The target was a ribosomal subunit interface protein from Pseudomonadota, or possibly one domain of it. Its binding site lay where an exposed strand ran beside a helix, with neighbouring loops at the edges.

Target sequence: MQVQLNTDKSIVGSPGLQQHVQQLLEHELKHLAKEITRIEVHLNDESSSRSGADDKRCLLEARVAKMQPFSAEHRASSIDLAINGAAEQLSRAVKSALEKTDTAAKRAVSIKHMDHGQAPE

Starting minibinder, 88 residues: SKYYVGSIIAPKKYAKEVKKAAKKEAKKLGAELEIEEDDDGYVDYTVEAEVDDEDDAEDIIDALRDLVKEILDEKGVSSAAYSSYVED

In silico complex, binder last:
Amino acid sequence: MQVQLNTDKSIVGSPGLQQHVQQLLEHELKHLAKEITRIEVHLNDESSSRSGADDKRCLLEARVAKMQPFSAEHRASSIDLAINGAAEQLSRAVKSALEKTDTAAKRAVSIKHMDHGQAPE
Amino acid sequence: SKYYVGSIIAPKKYAKEVKKAAKKEAKKLGAELEIEEDDDGYVDYTVEAEVDDEDDAEDIIDALRDLVKEILDEKGVSSAAYSSYVED
């Protein structure tokens, strides 16, 4: 999968960070690697505006073949935790959508067998 | 006519408030909302509507996503995900 990294002004984007983020996402999303073609990663450091816990934010925007884009976000105390949490949530969203699509397809096939509107030849 | 299916997945925390607000907004949009809690501590808010085109479907899920995100951000909830698709 292709990974594009976008960082806030407060986070220094570097080739090392790019590679690290890509490795994390490839690991966390390994089971979806064939479905996900591209992920845009947005990292923000909110520590300058406040305070304490969960001041790192990750937003993932994922392109999945034959589906509308997915998005997932997570805030945590470190960049790694923010990325891992967002990836986990993204995985939940993709799995849920695939399951719903499978259920809808099974229901549609049943309806099509009885009354699909298909002209017989 | 098309069926729209999309989902918002968020932690179970504050689900009572989120569910109440999401049901109200779905009713305004003419959409059906199905809510399922997962064993992993997450809630899936599935949105279904009959729409004429994909732009209408996107407006519905965007409105619900923005509502849920606003509530969860206000409560300090740190995690959410969003998906959508249209079926014929």

Every structure here was computed, and every verdict on binding was inferred from those models rather than measured. Each candidate was made from, and compared with, the best design so far, called the reference. Substitutions were always in the binder, and the residues they touched belonged to the target.

## Candidate 1

Serine 7 went to glutamate, tyrosine 42 to valine, serine 84 to alanine and tyrosine 85 to phenylalanine. Tyr42 had rested on the target's Gln89 and Arg92, and Tyr85 on Thr101, while the serines made only glancing contact.

Predicted affinity decreased relative to the reference. No reliable binding arrangement emerged, leaving the cause unclear, though valine would have offered the helix less surface than tyrosine.

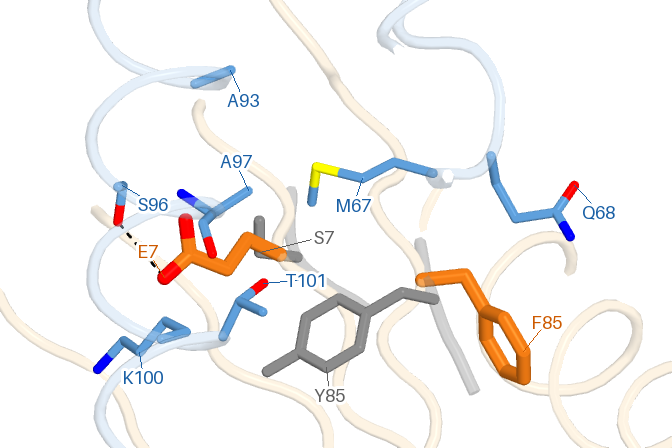
Tyrosine 85 to phenylalanine and serine 7 to glutamate near Ser96, Lys100 and Thr101, with old side chains gray, new ones orange and target residues blue. Only one of the repeated predictions is pictured each time, with dashes for its possible hydrogen bonds; only those that persist from model to model count as bonds in the text.

## Candidate 2

Aspartate 38 became alanine, glutamate 54 glutamine, serine 78 arginine and tyrosine 82 valine. The first two had been peripheral, whereas Ser78 and Tyr82 had paired backbones with the target's Arg75 and Ser71.

The predicted consequence was greatly weakened binding. The model could not place the binder with confidence. An arginine beside the target's Arg75 may have introduced repulsion.

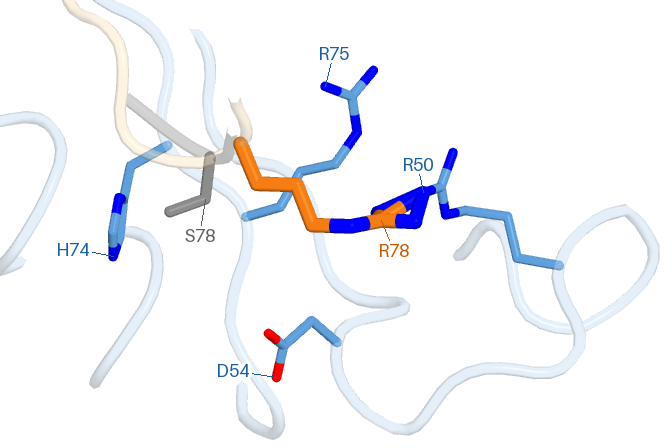
Serine 78 to arginine near the target's Arg50 and Arg75.

## Candidate 3

The substitutions were lysine 69 to arginine, serine 78 to glycine, alanine 80 to leucine and glutamate 87 to methionine. Lys69 had formed a salt bridge with the target's Glu73, Ser78 and Ala80 had backbone bonds to Arg75 and Glu73, and Glu87 had grazed Ala104.

This binder was predicted to grip better and became the reference. Those bonds survived, Arg69 and Leu80 now lay against Glu73, and the binder's Asp73 gained a salt bridge to Arg50. Extra cover over the paired strands plausibly helped, though no substitution was tested alone.

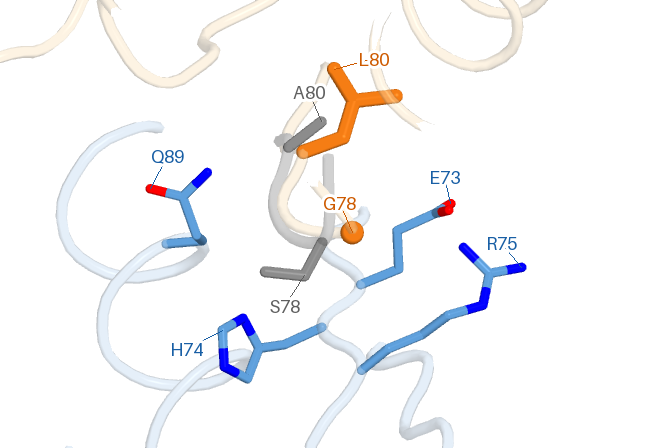
Alanine 80 to leucine and serine 78 to glycine beside the target's Glu73 and Arg75.

## Candidate 4

Glycine 78 went to tyrosine, leucine 80 to histidine, tyrosine 82 to serine and tyrosine 85 to glutamate. The first three had lined the target strand at Arg75, Glu73 and Ser71; Tyr85 had skimmed Met67 and Gln68.

The models suggested a much worse binder. Tyr78 reached Arg50 and His80 hydrogen-bonded to Glu73, but the binder shifted and side-chain packing vanished at 80 and 82. New polar bonds apparently did not compensate.

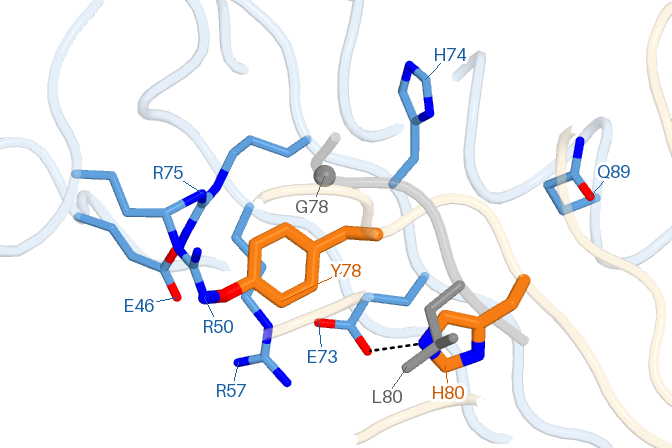
Glycine 78 to tyrosine and leucine 80 to histidine near the target's Arg50, Glu73 and Arg75.

## Candidate 5

Alanine 10 became leucine, while glutamate 54 and serine 83 both became arginine. Only Ser83 had a firm contact, against the target's Phe70.

This variant lost heavily on predicted affinity. Arg83 touched both Phe70 and Ala97, so it may have pushed a bulky charge into a snug, nonpolar spot.

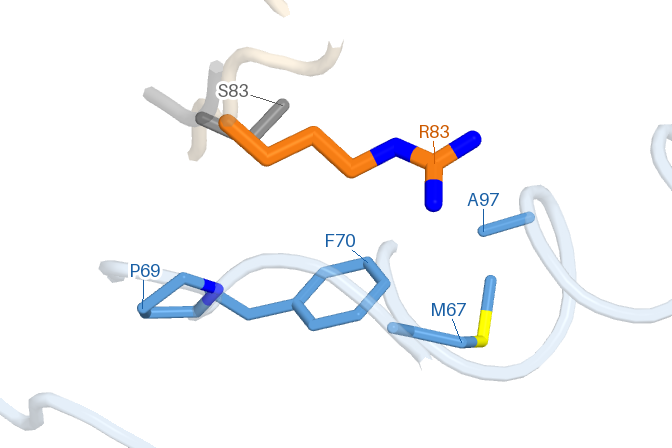
Serine 83 to arginine by the target's Phe70 and Ala97.

## Candidate 6

Isoleucine 9 went to threonine, arginine 69 to asparagine and leucine 80 to glutamate. Ile9 had sat against the target's Arg92 and Ala93, and the other two against Glu73.

Predicted affinity fell sharply, and no dependable complex was found. Removing a positive partner for Glu73 while adding a negative neighbour was a likely liability.

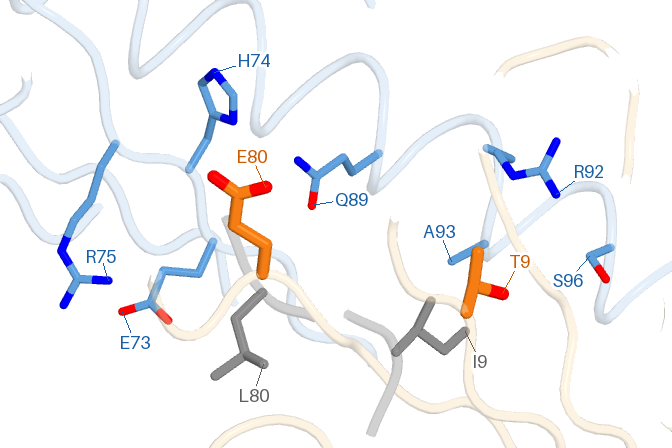
Leucine 80 to glutamate and isoleucine 9 to threonine near the target's Glu73, Arg92 and Ala93.

## Candidate 7

Aspartate 40 became leucine, threonine 46 glutamate and leucine 80 phenylalanine. They had engaged the target's Arg92, Lys100 and Glu73 through a salt bridge, a hydrogen bond and strand contacts, respectively.

The modelled result was far weaker binding. Phe80 kept the Glu73 contacts and Glu46 paired with Lys100, but the salt bridges to Arg92 and Arg50 disappeared, perhaps outweighing that gain.

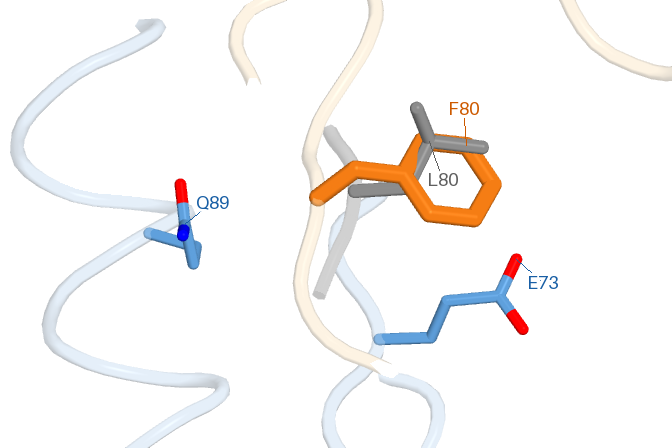
Leucine 80 to phenylalanine beside the target's Glu73 and Gln89.

## Candidate 8

Alanine 10 went to isoleucine, tyrosine 42 to phenylalanine, aspartate 44 to alanine and aspartate 73 to leucine. Ala10 had brushed the target's Gln89, and Tyr42 had covered Gln89 and Arg92. Asp44 had bonded to Ser96 and Lys100, and Asp73 to Arg50 and Arg75.

The expected grip was worse. Phe42 preserved the packing, but neither aspartate's replacement held its partners. Losing acids that faced positive target residues was the likeliest cost.

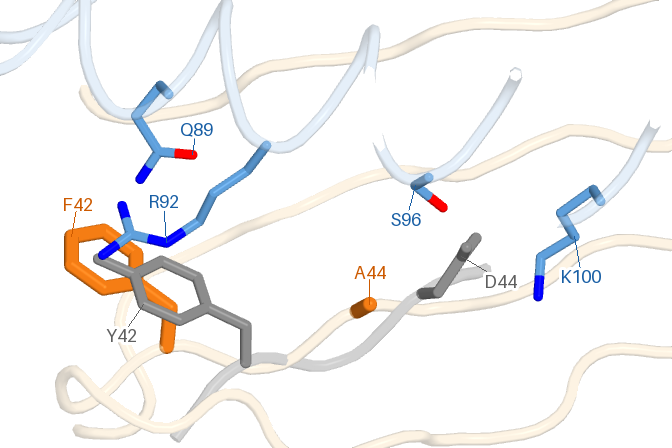
Tyrosine 42 to phenylalanine and aspartate 44 to alanine facing the target's Gln89, Arg92, Ser96 and Lys100.

## Candidate 9

Serine 7 became proline, threonine 46 isoleucine, serine 79 aspartate and leucine 80 tyrosine. Ser7 had been marginal, Thr46 had hydrogen-bonded to the target's Lys100, Ser79 to His74 and Gln89, and Leu80 had lain along Glu73.

This was probably a far worse binder, with no trustworthy modelled placement. Proline lacks a backbone hydrogen-bond donor and may have disrupted the binder's first strand.

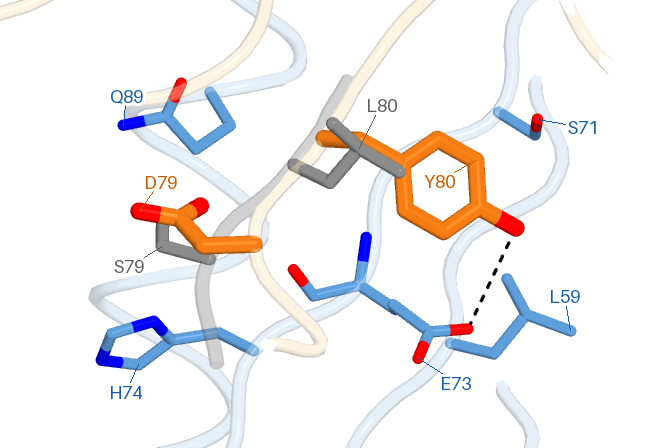
Leucine 80 to tyrosine and serine 79 to aspartate near the target's Glu73, His74 and Gln89.

## Candidate 10

Valine 51 went to isoleucine, leucine 67 to valine and serine 83 to alanine. Only Ser83 had consistently touched the target, at Phe70.

This variant won decisively on predicted affinity, and all three substitutions were carried forward. Ala83 stayed on Phe70, while the binder's Tyr4 settled onto Lys100 and Met87 onto Ala97 and Lys100, although salt bridges to Lys100 and Arg50 lapsed. Shedding a hydroxyl beside Phe70 may have improved the fit, but the other two changes could have contributed through the binder's fold.

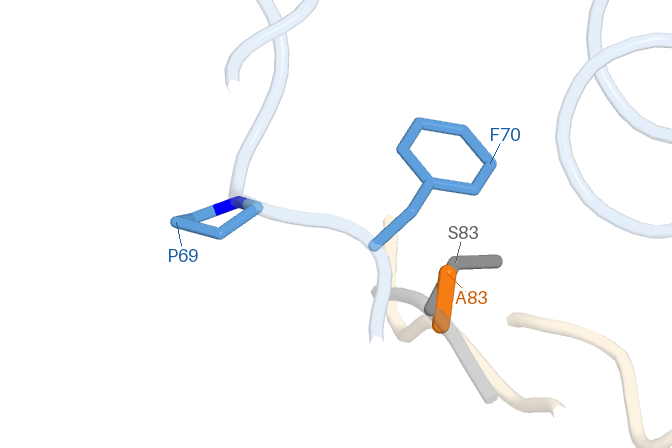
Serine 83 to alanine beside the target's Pro69 and Phe70.

## Candidate 11

Tyrosine 4 became arginine, serine 7 leucine and aspartate 40 glutamate. Tyr4 had leaned on the target's Lys100, while Ser7 and Asp40 had just brushed Ser96 and Arg92.

Computed affinity dropped steeply. Arg4 left Lys100, Glu40 formed a salt bridge with Arg92, and Leu7 pressed on Ser96 and Ala97. The binder's Met87 lost Ala97, hinting that leucine crowded the helix.

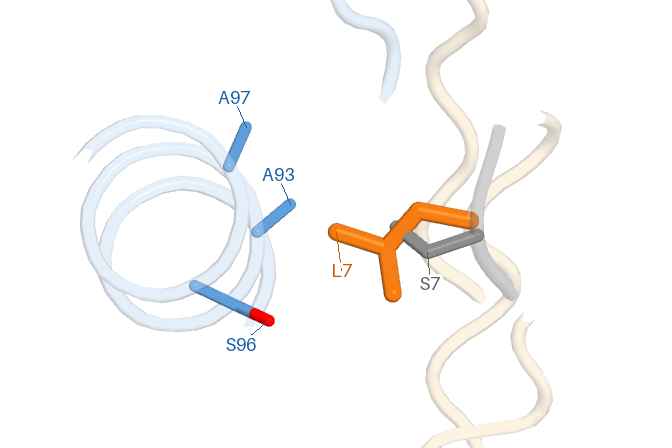
Serine 7 to leucine against the target's Ala93, Ser96 and Ala97.

## Candidate 12

Alanine 10 went to lysine, glutamate 54 to glycine, leucine 80 to aspartate and alanine 81 to serine. The first two had made faint contact; Leu80 had covered the target's Glu73, and Ala81 had nestled against Ala72 and Gln89.

Binding was predicted to weaken greatly, and no convincing complex formed. Another acid beside Glu73 was a plausible culprit.

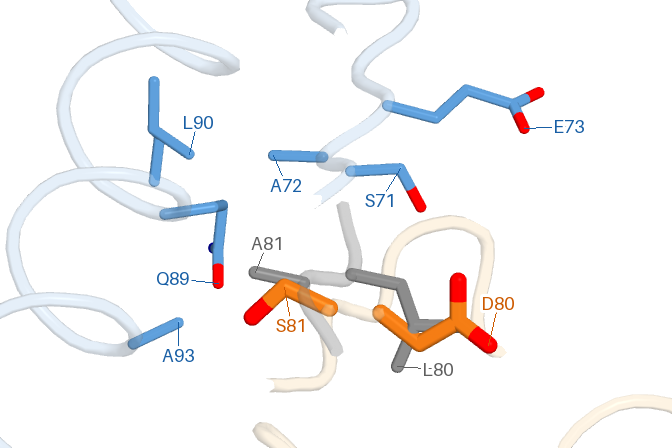
Alanine 81 to serine and leucine 80 to aspartate near the target's Ala72, Glu73 and Gln89.

## Candidate 13

Glutamate 54 and serine 84 both became leucine, tyrosine 82 threonine and alanine 83 methionine. Glu54 had grazed the target's Gln68 and Ser84 had hydrogen-bonded to it, while Tyr82 and Ala83 had rested on Ser71 and Phe70.

The modelled grip was much worse. Both leucines touched Gln68 and Met83 reached Ala93 and Ala97, but Thr82 lost its packing and the binder's Ile9 and Ser79 lost their bonds to Gln89. Methionine may have wedged the surfaces apart.

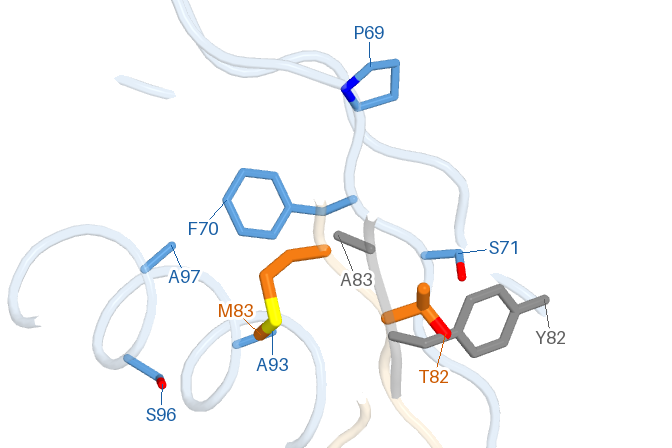
Alanine 83 to methionine and tyrosine 82 to threonine near the target's Phe70, Ser71 and Ala97.

## Candidate 14

Isoleucine 9 went to methionine and methionine 87 to lysine. Ile9 had contacted the target's Arg92 and Ala93, with a backbone bond to Gln89. Met87 had spread across Met67, Ala97, Lys100 and Thr101.

The prediction pointed to a much poorer binder. Met9 retained only Arg92, and Lys87 found no stable partner, probably because its charge suited neither the nonpolar patch nor the target's Lys100.

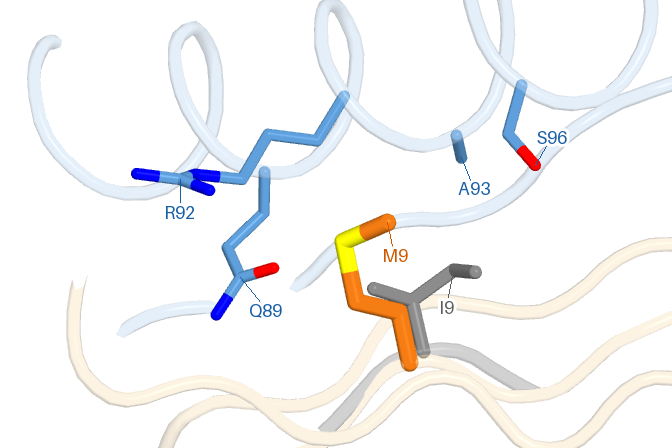
Isoleucine 9 to methionine beside the target's Gln89, Arg92 and Ala93.

## Candidate 15

Isoleucine 9 became aspartate, tyrosine 82 methionine and alanine 83 leucine. They had packed against the target's Arg92 and Ala93, Ser71, and Phe70, respectively.

This variant lost by a wide margin on predicted affinity. Asp9 hardly reached the helix, and Met82 kept only its backbone bond. Leu83 extended to Ala93 and Ala97 while the binder's Met87 slipped off Ala97 and Lys100, again suggesting crowding.

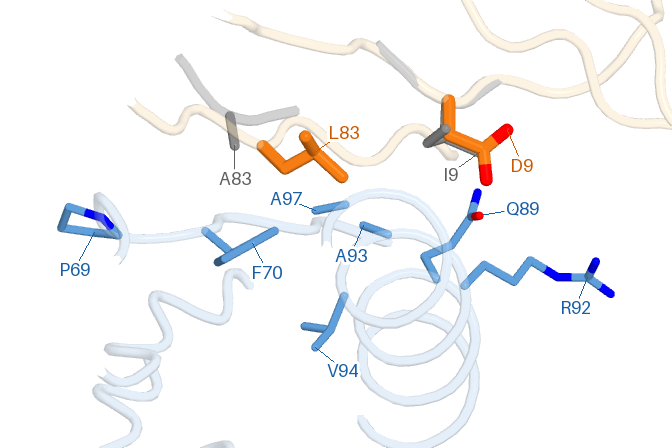
Isoleucine 9 to aspartate and alanine 83 to leucine near the target's Phe70, Arg92 and Ala93.

## Candidate 16

Serine 7 went to leucine and aspartate 88 to asparagine. Ser7 had skimmed the target's Ser96, and Asp88 had no lasting contact.

Predicted affinity decreased markedly. Leu7 met Ala93, but the binder's Tyr4 and Met87 came off Lys100, and Met87 off Ala97 too. Leucine seemed to create contact at its neighbours' expense.

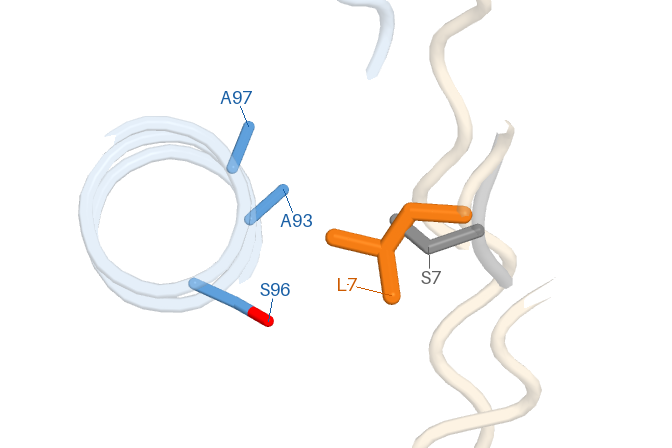
Serine 7 to leucine near the target's Ala93, Ser96 and Ala97.

## Candidate 17

Alanine 10 became leucine, aspartate 40 glutamate, leucine 80 glutamine and alanine 81 glycine. The first two had grazed the target's Gln89 and Arg92; Leu80 had packed on Glu73, and Ala81 on Ala72 and Gln89.

The computed effect was much weaker binding. Glu40 paired with Arg92, but packing faded at 80 and 81, and the binder's Ser79 lost its Gln89 bond. Glycine probably left a gap and loosened the strand.

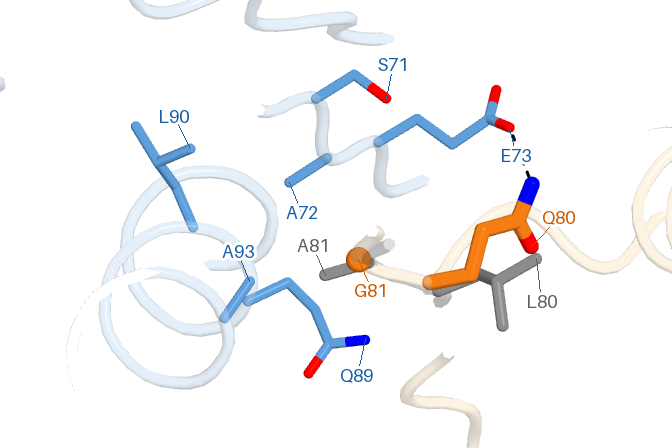
Leucine 80 to glutamine and alanine 81 to glycine by the target's Ala72, Glu73 and Gln89.

## Candidate 18

Isoleucine 9 went to methionine, aspartate 40 to threonine, tyrosine 42 to phenylalanine and leucine 80 to isoleucine. The first three had clustered around the target's Arg92, with Leu80 on Glu73.

This binder was expected to grip far worse. Packing persisted and Thr40 hydrogen-bonded to Arg92, although the backbone bond from position 9 to Gln89 went missing. The contacts did little to explain so large a drop.

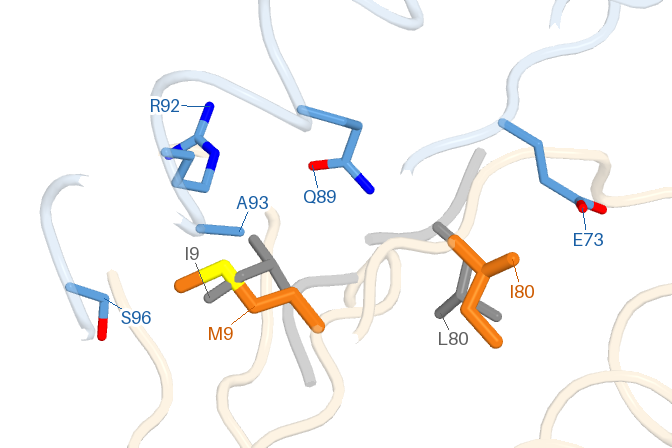
Isoleucine 9 to methionine and leucine 80 to isoleucine near the target's Glu73, Gln89 and Arg92.

## Candidate 19

Tyrosine 4 became arginine and aspartate 40 glutamate. Tyr4 had lain against the target's Lys100, and Asp40 had scarcely reached Arg92.

This was probably a better binder, and it became the reference. The longer Glu40 formed a salt bridge with Arg92, and the binder's Asp44 and Tyr85 bonded to Lys100. Those gains may have outweighed Arg4 sitting near the like-charged Arg107. Candidate 11 differed only by also carrying Leu7, which tied its predicted loss to that leucine.

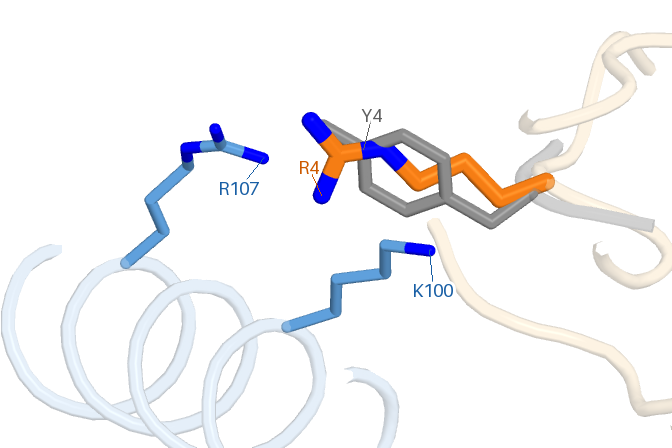
Tyrosine 4 to arginine near the target's Lys100 and Arg107.

## What the predictions favored

Candidate 19 was the best design overall, combining the substitutions of candidates 3, 10 and 19. Its modelled interface was confident, and its predicted binding was far better than the starting design's.

Final sequence: SKYRVGSIIAPKKYAKEVKKAAKKEAKKLGAELEIEEDDEGYVDYTVEAEIDDEDDAEDIIDALRDVVREILDEKGVGSLAYASYVMD

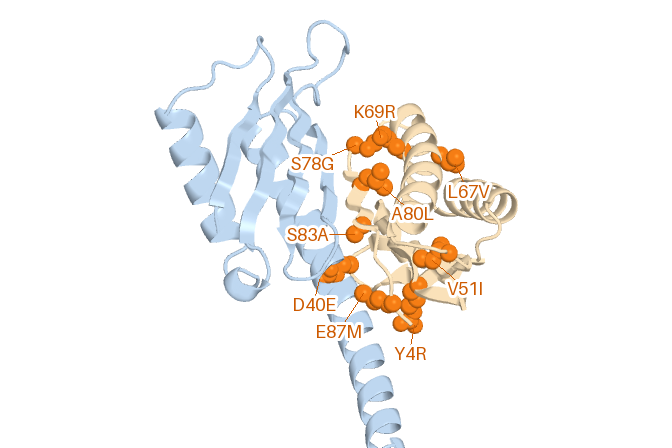
The final complex, with the target pale blue, the binder pale orange and side chains that differ from the start as orange spheres.

The predictions favored a binder strand paired with the target's Ser71, Glu73 and Arg75 through Tyr82, Leu80 and Gly78. Small side chains, the binder's Ser79, Ala81 and Ala83, suited the space between the target's strand and helix. Along that helix, the binder's Ile9, Tyr42, Tyr85 and Met87 supplied nonpolar cover.

Around this core, the models preferred matched charges: acids at binder positions 40, 44 and 73 facing the target's Arg92, Lys100 and Arg75, and Arg69 facing its Glu73.

The clearest thing to avoid was leucine at binder position 7. Other warnings came only from combined substitutions: bulk at 83, lysine at 87, acids at 80, and replacing Ile9, Leu80 or Tyr82. Added contact was a poor guide to predicted affinity when it displaced the packing nearby.